# Fitting a minibinder to a Sel1 repeat protein from Acinetobacter

Target, possibly one domain of the full protein: MDKQRVFFCGNYLIEKREKSQIKKNAKAGDVKSMLDLARYYYANKKIKKTIKYADLAALRQGSYTQYEVGIFYFQLEIHYKAVFWLTIAAKNGDLDAIEDIKSIYNINLNFSNNFKDAA

Starting binder, 70 residues: MFKFDLKDEEKDILKFLDDLYDLVGPDDKEWKEEIKKLKKSVEEVFKEVDKKGISPIEAIVKIIKAFLKL

In silico complex, binder last:
Amino acid sequence: MDKQRVFFCGNYLIEKREKSQIKKNAKAGDVKSMLDLARYYYANKKIKKTIKYADLAALRQGSYTQYEVGIFYFQLEIHYKAVFWLTIAAKNGDLDAIEDIKSIYNINLNFSNNFKDAA
Amino acid sequence: MFKFDLKDEEKDILKFLDDLYDLVGPDDKEWKEEIKKLKKSVEEVFKEVDKKGISPIEAIVKIIKAFLKL
Repeated sequence: MDKQRVFFCGNYLIEKREKSQIKKNAKAGDVKSMLDLARYYYANKKIKKTIKYADLAALRQGSYTQYEVGIFYFQLEIHYKAVFWLTIAAKNGDLDAIEDIKSIYNINLNFSNNFKDAA
Repeated sequence: MFKFDLKDEEKDILKFLDDLYDLVGPDDKEWKEEIKKLKKSVEEVFKEVDKKGISPIEAIVKIIKAFLKL
């Protein structure tokens, strides 16, 4: 698979005073804040916290976030997590996830009836 | 080439599901129930691996099908 990388690239900086508010927003269910924390902790080599906030975000958000988290785990070679989140994203209609499951795992899962999600 | 060694992966997959269960809040009972069902399905796939010696690719397909039931 040679698709462009879509997530968890580059450096993320969070000012110390902003971090407290971002954590509060994440605790209240704000998925953007969860992803910002995951990116921040990844840039600071805190992998356990990266995984925590990545999984939390994918639990709370739709197929786009689930796809990004799945690709993250694929790039880290944590394949059981990558397979999990890519499969959920594909079930929820993410077309990139469907294509990636086909190309990476050579499996066609036939999700066509479930791809008409409300926009 | 993707490699998926299921002999050691059962423990990691089940721990992953336990960690997700704990990460889900107490008010997210739909997720908690689905994770519990998924754990049982994964355990059944690994029993089949142990008893029948199914291929790694076949086991991966069965696990993906179990994930799809979420």

The site was mostly helical. Binder helix 1 ran from target Tyr80 across Phe84 and Trp85 to Leu56 and Leu59, and the following loop reached Arg60. Helix 3 lay against target Val83, Thr87 and Lys91, while the N-terminal loop met His79 and Tyr105. All structures and effects on binding described here were calculated, and none was measured.

## Helix 3 and the surface around target Val83

Round 1 introduced p.Phe67Tyr/p.Lys69Ile. Binder Phe67 had rested on target Val83, Phe84 and Thr87, while Lys69 grazed Lys91. Computed binding went up, and both replacements were kept. Tyr67 held Phe84 and Thr87 but left Val83, and Ile69 stayed marginal, so the contacts offered no clear explanation.

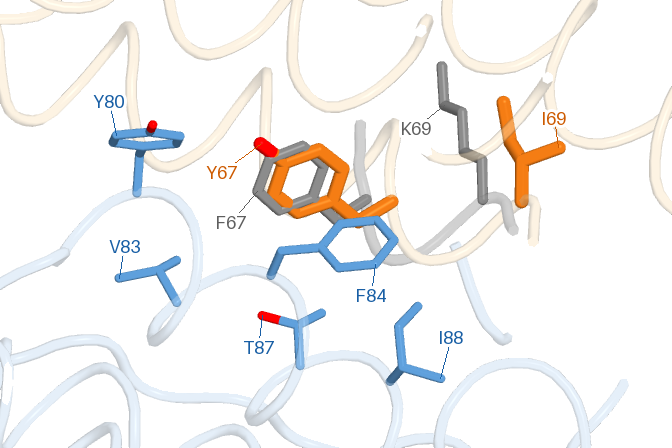
The p.Phe67Tyr/p.Lys69Ile replacements near target Val83, Phe84 and Thr87, with old side chains gray, new ones orange and target residues blue. In every panel, a dashed line is a polar contact in that particular model; the description keeps to bonds found in a majority of the models.

Round 2 tried p.Ile57Lys, at a position without a stable target contact. Predicted binding was essentially unchanged, and isoleucine stayed. The lysine hydrogen-bonded to the backbone of target Asn106, but an exposed bond competes with water and may have added little.

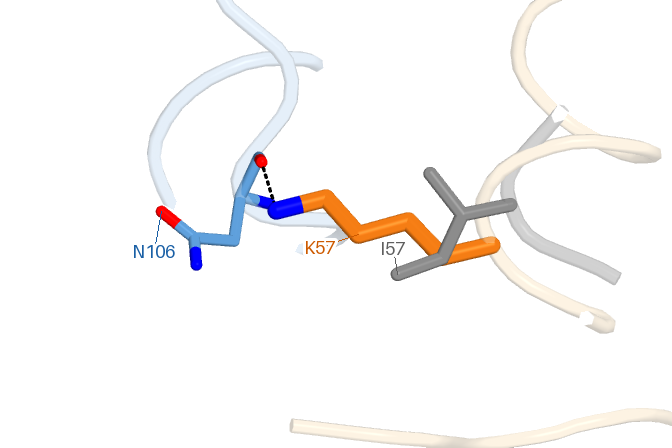
The p.Ile57Lys replacement beside target Asn106.

In round 3, p.Ile64Met changed a residue lying on target Val83 and Ile107. The variant was predicted to bind worse and was dropped. The binder shifted, placing Met64 on target Phe84, Thr87 and Ile88, while binder Tyr67 lost Phe84 and Thr87. Methionine may have displaced a useful neighbour here.

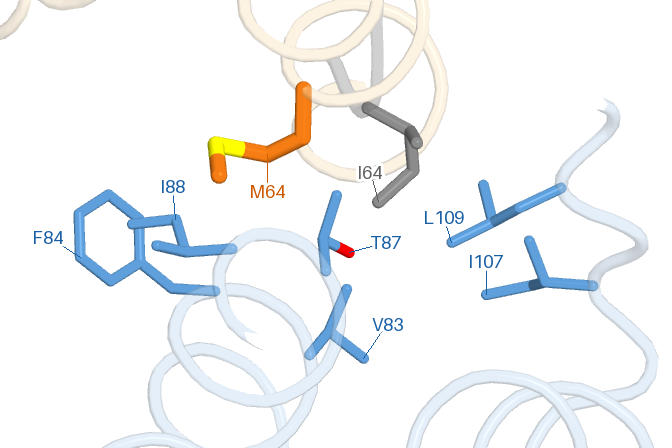
The p.Ile64Met replacement among target Val83, Phe84, Thr87, Ile88 and Ile107.

## Around target Tyr80, Phe84 and Ile88

Round 4 made p.Asp12Asn, where the aspartate lay against target Tyr80. This was a better predicted binder and became the best design so far. Asn12 kept that contact, but the binder repositioned, bringing its Leu17 onto target Phe84 and its Ile57 onto His79, and taking its Ile64 off Val83 and Ile107. A neutral amide is probably cheaper than a carboxylate to shield from water beside an aromatic ring.

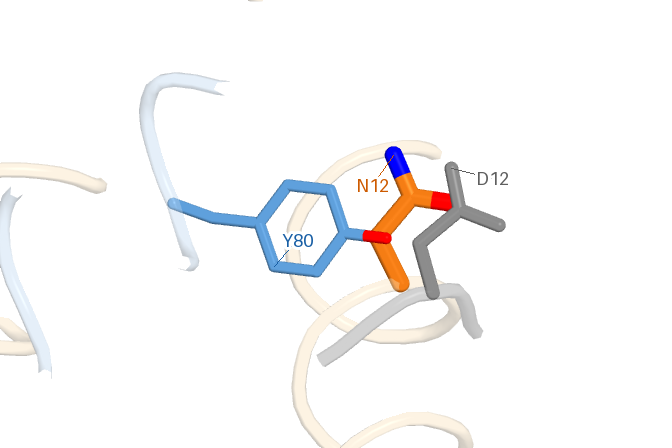
The p.Asp12Asn replacement beside target Tyr80.

Round 5 brought p.Glu58Gln/p.Leu70Phe. Binder Glu58 had contacted target Ile107, and Leu70 had just reached Gln61 and Asn92. Computed binding went down, and neither was retained. Phe70 found target Ile88, but Gln58 loosened from Ile107, and target Leu59 lost its packing with binder Val24 and its hydrogen bond from Trp31. Those losses may have outweighed the new contact.

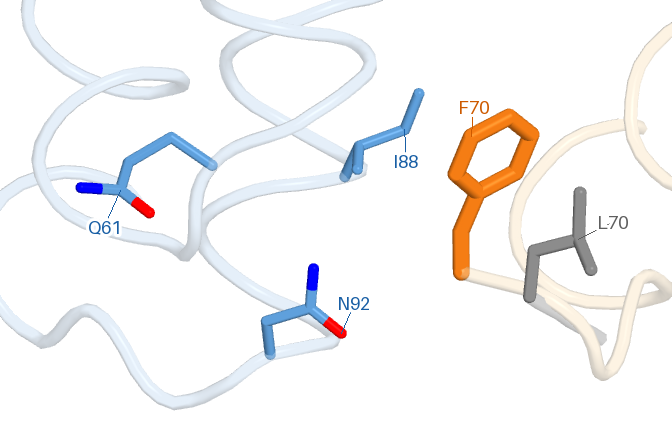
The p.Leu70Phe replacement with target Gln61, Ile88 and Asn92.

Round 6 combined p.Phe4His/p.Phe16Ser/p.Leu23Ile. Binder Phe4 had touched target His79, Leu23 had touched Leu56, and Phe16 had nestled among Tyr80, Lys81, Phe84 and Trp85. The variant was a far poorer predicted binder and was discarded. It could not be placed reliably on the target. Trading the central Phe16 ring for a small hydroxyl side chain seemed the likeliest cause, though it was not tested alone.

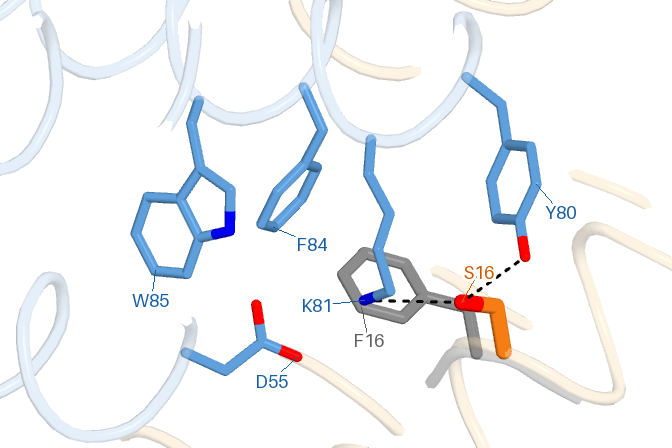
The p.Phe16Ser replacement with target Tyr80, Lys81, Phe84 and Trp85.

Round 7 tested p.Leu20Thr/p.Leu23Ile/p.Ile57Leu. Binder Leu20 had filled the space among target Asp55, Leu59, Phe84 and Trp85, with Leu23 on Leu56 and Ile57 on His79, Val83 and Tyr105. Computed binding fell steeply, and the set was dropped. No dependable arrangement of the complex emerged. Threonine was plausibly too short and polar for position 20, although the β-branched Ile23, shared with round 6, could have contributed both times.

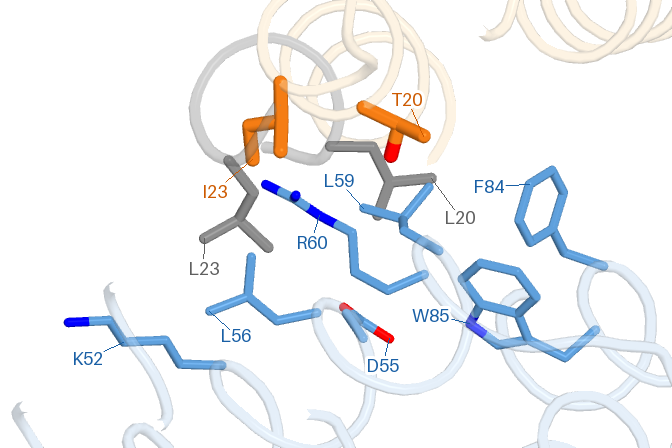
The p.Leu20Thr/p.Leu23Ile replacements near target Asp55, Leu56, Leu59, Phe84 and Trp85.

Round 8 made p.Glu9Tyr/p.Asp27Glu/p.Ile64Met. Binder Glu9 had skimmed target Tyr80, Asp27 had no regular partner, and Ile64 by now sat on Phe84, Thr87 and Ile88, with a backbone hydrogen bond to Lys91. The combination was predicted to boost binding and was carried forward. In a shifted pose, Tyr9 lay against target Tyr80, Glu27 formed a salt bridge with Arg60, and Met64 extended among Val83, Thr87, Ile101, Ile107 and Leu109. Greater reach may have helped at each position, but none could be credited separately. Methionine settled differently than in round 3, suggesting that its value depended on the surrounding sequence.

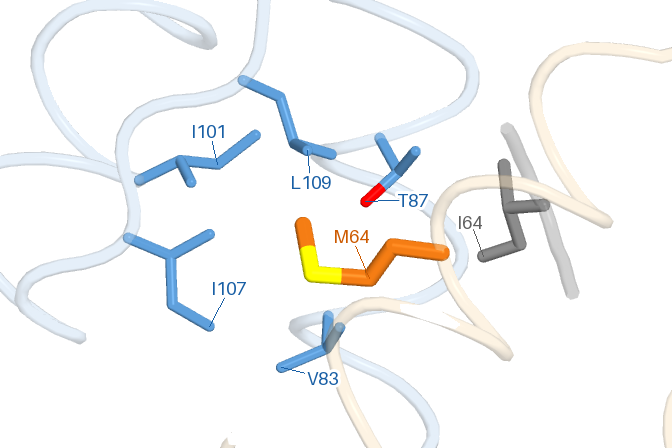
The p.Ile64Met replacement among target Val83, Thr87, Ile101, Ile107 and Leu109, with the old binder superposed on the new pose.

In round 9, p.Ile13Thr/p.Ile57Lys altered binder Ile13, which leaned on target Tyr80, and Ile57, again without a lasting contact. Computed binding held about level, and neither was adopted. Thr13 only brushed Tyr80, while Lys57 bonded to the backbone of target Asn106. Either both effects were small or they cancelled.

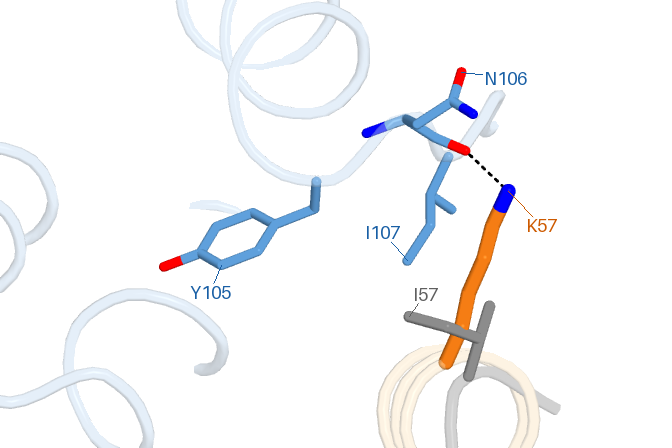
The p.Ile57Lys replacement near target Tyr105, Asn106 and Ile107.

## The flanks at target Leu59 and Lys91

Round 10 introduced p.Leu20Arg/p.Trp31Tyr. Binder Leu20 had sat among target Asp55, Leu59, Phe84 and Trp85, while Trp31 covered Leu59 and hydrogen-bonded to its backbone. The pair was predicted to bind far worse and was rejected. The binder's placement became uncertain, leaving no contacts to interpret. Burying arginine in a largely hydrophobic hollow was probably costly despite nearby Asp55, though the tyrosine may also have mattered.

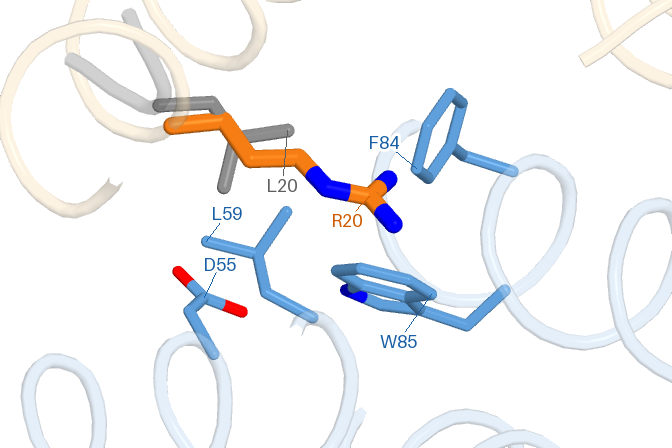
The p.Leu20Arg replacement near target Asp55, Leu59, Phe84 and Trp85, with the variant superposed on the earlier pose.

Round 11 tried p.Phe2Thr/p.Leu17Glu/p.Leu68Glu. Binder Phe2 had met target His79 and Tyr105, Leu17 had grazed Phe84, and Leu68 had lain against Thr87, Lys91 and Phe111. Computed binding dropped sharply, so none was kept. Thr2 preserved its partners, but Glu17 had none, Glu68 lost Thr87, and binder Leu20 left target Trp85. Two new carboxylates beside nonpolar surfaces may have disturbed the packing.

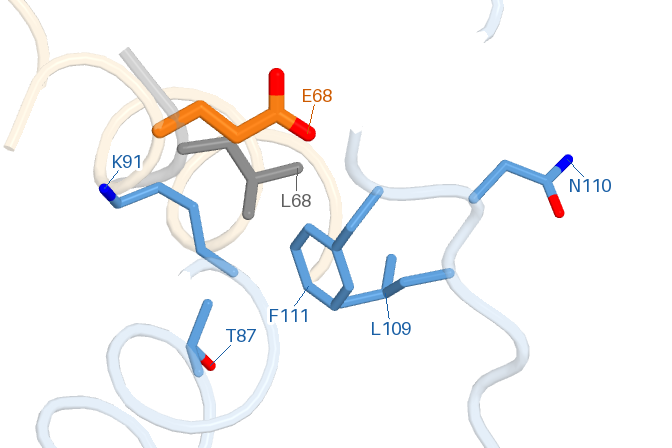
The p.Leu68Glu replacement with target Thr87, Lys91 and Phe111.

Round 12 made p.Lys65Phe, where the lysine rested on target Leu109. This single replacement was predicted to diminish binding greatly and was set aside. Phe65 touched target Ala90, Lys91, Leu109 and Phe111 and made a backbone hydrogen bond to Lys91, but the binder moved, pulling its Met64 off target Val83, Ile101 and Ile107. The ring apparently gained its contacts at the expense of more valuable ones.

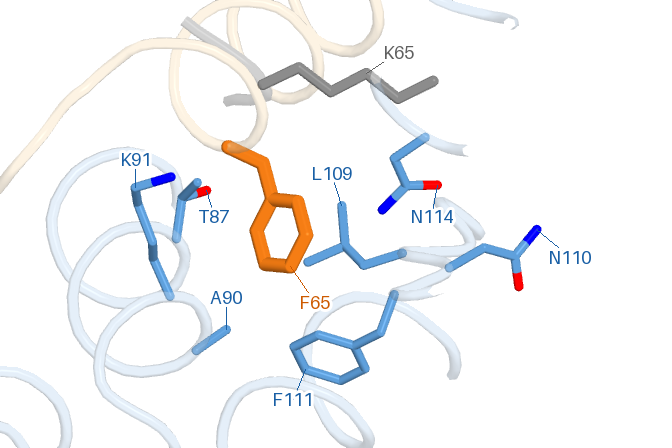
The p.Lys65Phe replacement near target Ala90, Lys91, Leu109 and Phe111, with the old binder superposed on the new pose.

Round 13 tested p.Trp31Leu/p.Ile57Lys. Binder Trp31 had both packed against and hydrogen-bonded to target Leu59, whereas Ile57 was unengaged. The variant was a comparable predicted binder, and the best design so far stood. Leu31 kept the packing without the bond, and Lys57 reached target Ile107 and the Asn106 backbone. Binder Glu27 lost its salt bridge, and Leu70 left target Phe84 and Ile88. Since Lys57 alone had been neutral earlier, the tryptophan's hydrogen bond seemed dispensable.

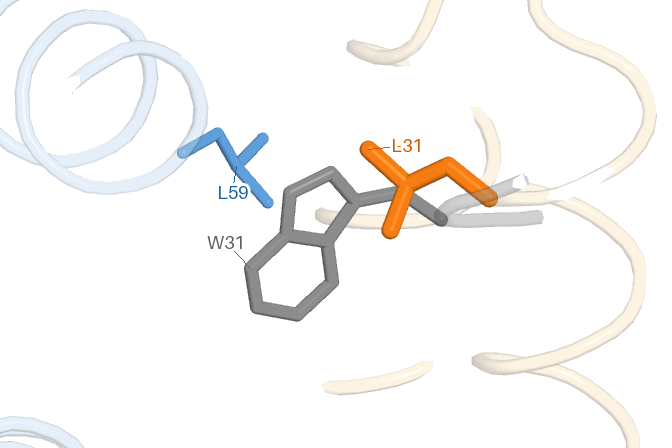
The p.Trp31Leu replacement beside target Leu59.

## The rims near target Ile107 and Arg60

In round 14, p.Ile13Thr/p.Val61Ala trimmed binder Ile13, on target Tyr80, and Val61, at the fringe of target Ile107 and Leu109. Computed binding scarcely moved, and the pair was not retained. Thr13 again loosened from Tyr80, while Ala61 met target Ile107 and binder Ile60 gained Val83 and Ile107. Alanine may have let helix 3 approach more closely, without a net benefit for the pair.

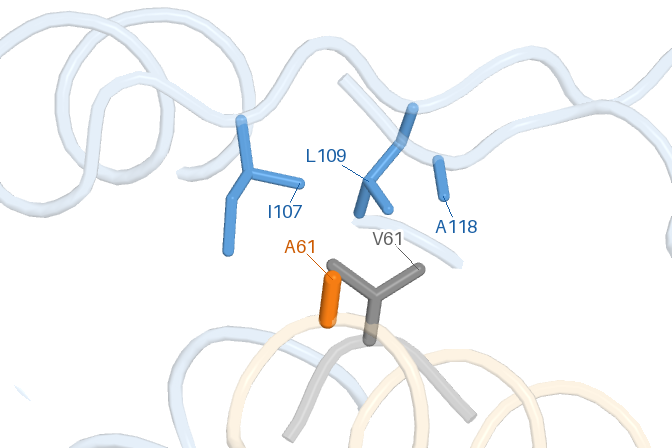
The p.Val61Ala replacement near target Ile107 and Leu109.

Round 15 brought p.Phe2Arg/p.Leu23Gln. Binder Phe2 had covered target His79 and Tyr105, and Leu23 had touched Asp55 and Leu56. The variant was predicted to bind worse and was dropped. Arg2 found no stable partner, Gln23 kept only Leu56, and binder Phe4 left target Tyr105. Lost hydrophobic cover at either end of the interface could have been responsible.

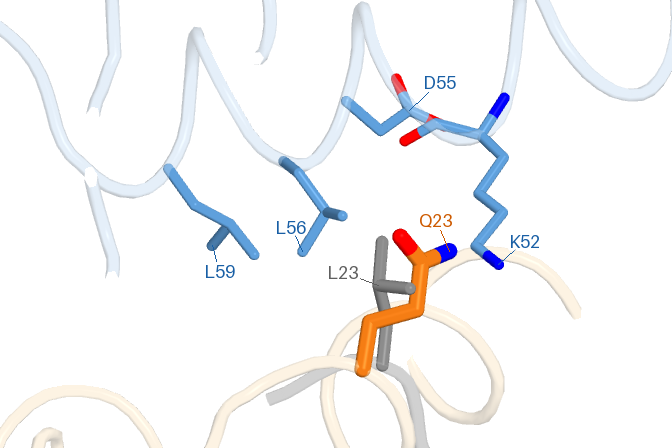
The p.Leu23Gln replacement with target Lys52, Asp55, Leu56 and Leu59.

Round 16 made p.Asp28Asn/p.Ile69Leu. Binder Asp28 had formed a salt bridge with target Arg60, and Ile69 had brushed Lys91 and Lys116. Predicted binding stayed much the same, and neither was adopted. Asn28 only skimmed target Leu59 and Arg60, and Leu69 had no persistent contact. Neighbouring binder Glu27 may have made a second acid redundant.

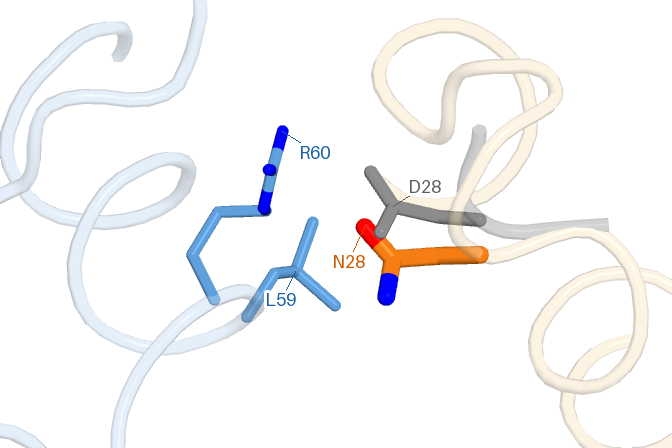
The p.Asp28Asn replacement near target Leu59 and Arg60.

## The whole interface

The best design overall came from round 8 and carried p.Glu9Tyr/p.Asp12Asn/p.Asp27Glu/p.Ile64Met/p.Phe67Tyr/p.Lys69Ile. It was predicted to bind far better than the start, with a confidently modelled interface.

Final sequence: MFKFDLKDYEKNILKFLDDLYDLVGPEDKEWKEEIKKLKKSVEEVFKEVDKKGISPIEAIVKIMKAYLIL

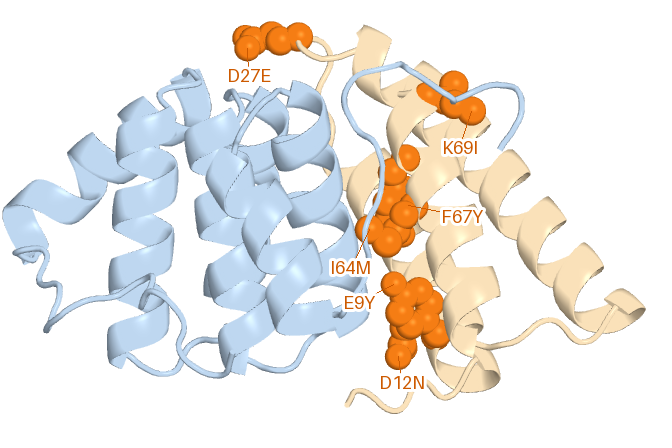
The final complex, with the target pale blue, the binder pale orange and side chains that differ from the start as orange spheres.

The predictions favored a hydrophobic centre, with an aromatic ring at binder position 16 and leucine at 20 over target Phe84 and Trp85. Beside target Tyr80 they preferred neutral Asn12 to aspartate. On helix 3, the favored arrangement had flexible Met64 reaching target Val83, Ile101 and Ile107, with aromatic Tyr67 and aliphatic Leu68 on Thr87. At the edges it had binder Phe2 on target His79 and Tyr105, Tyr9 on Tyr80, nonpolar residues at 23 and 31 on Leu56 and Leu59, and an acid near Arg60. Most of these preferences were inferred from grouped replacements.

Changes at binder positions 13, 28, 57, 61 and 69 could be tolerated. The predictions argued against small polar or charged residues at 16 and 20, against charges in place of the nonpolar side chains at 2, 17 and 68, and against a bulky ring at 65 that added local contacts while unseating Met64.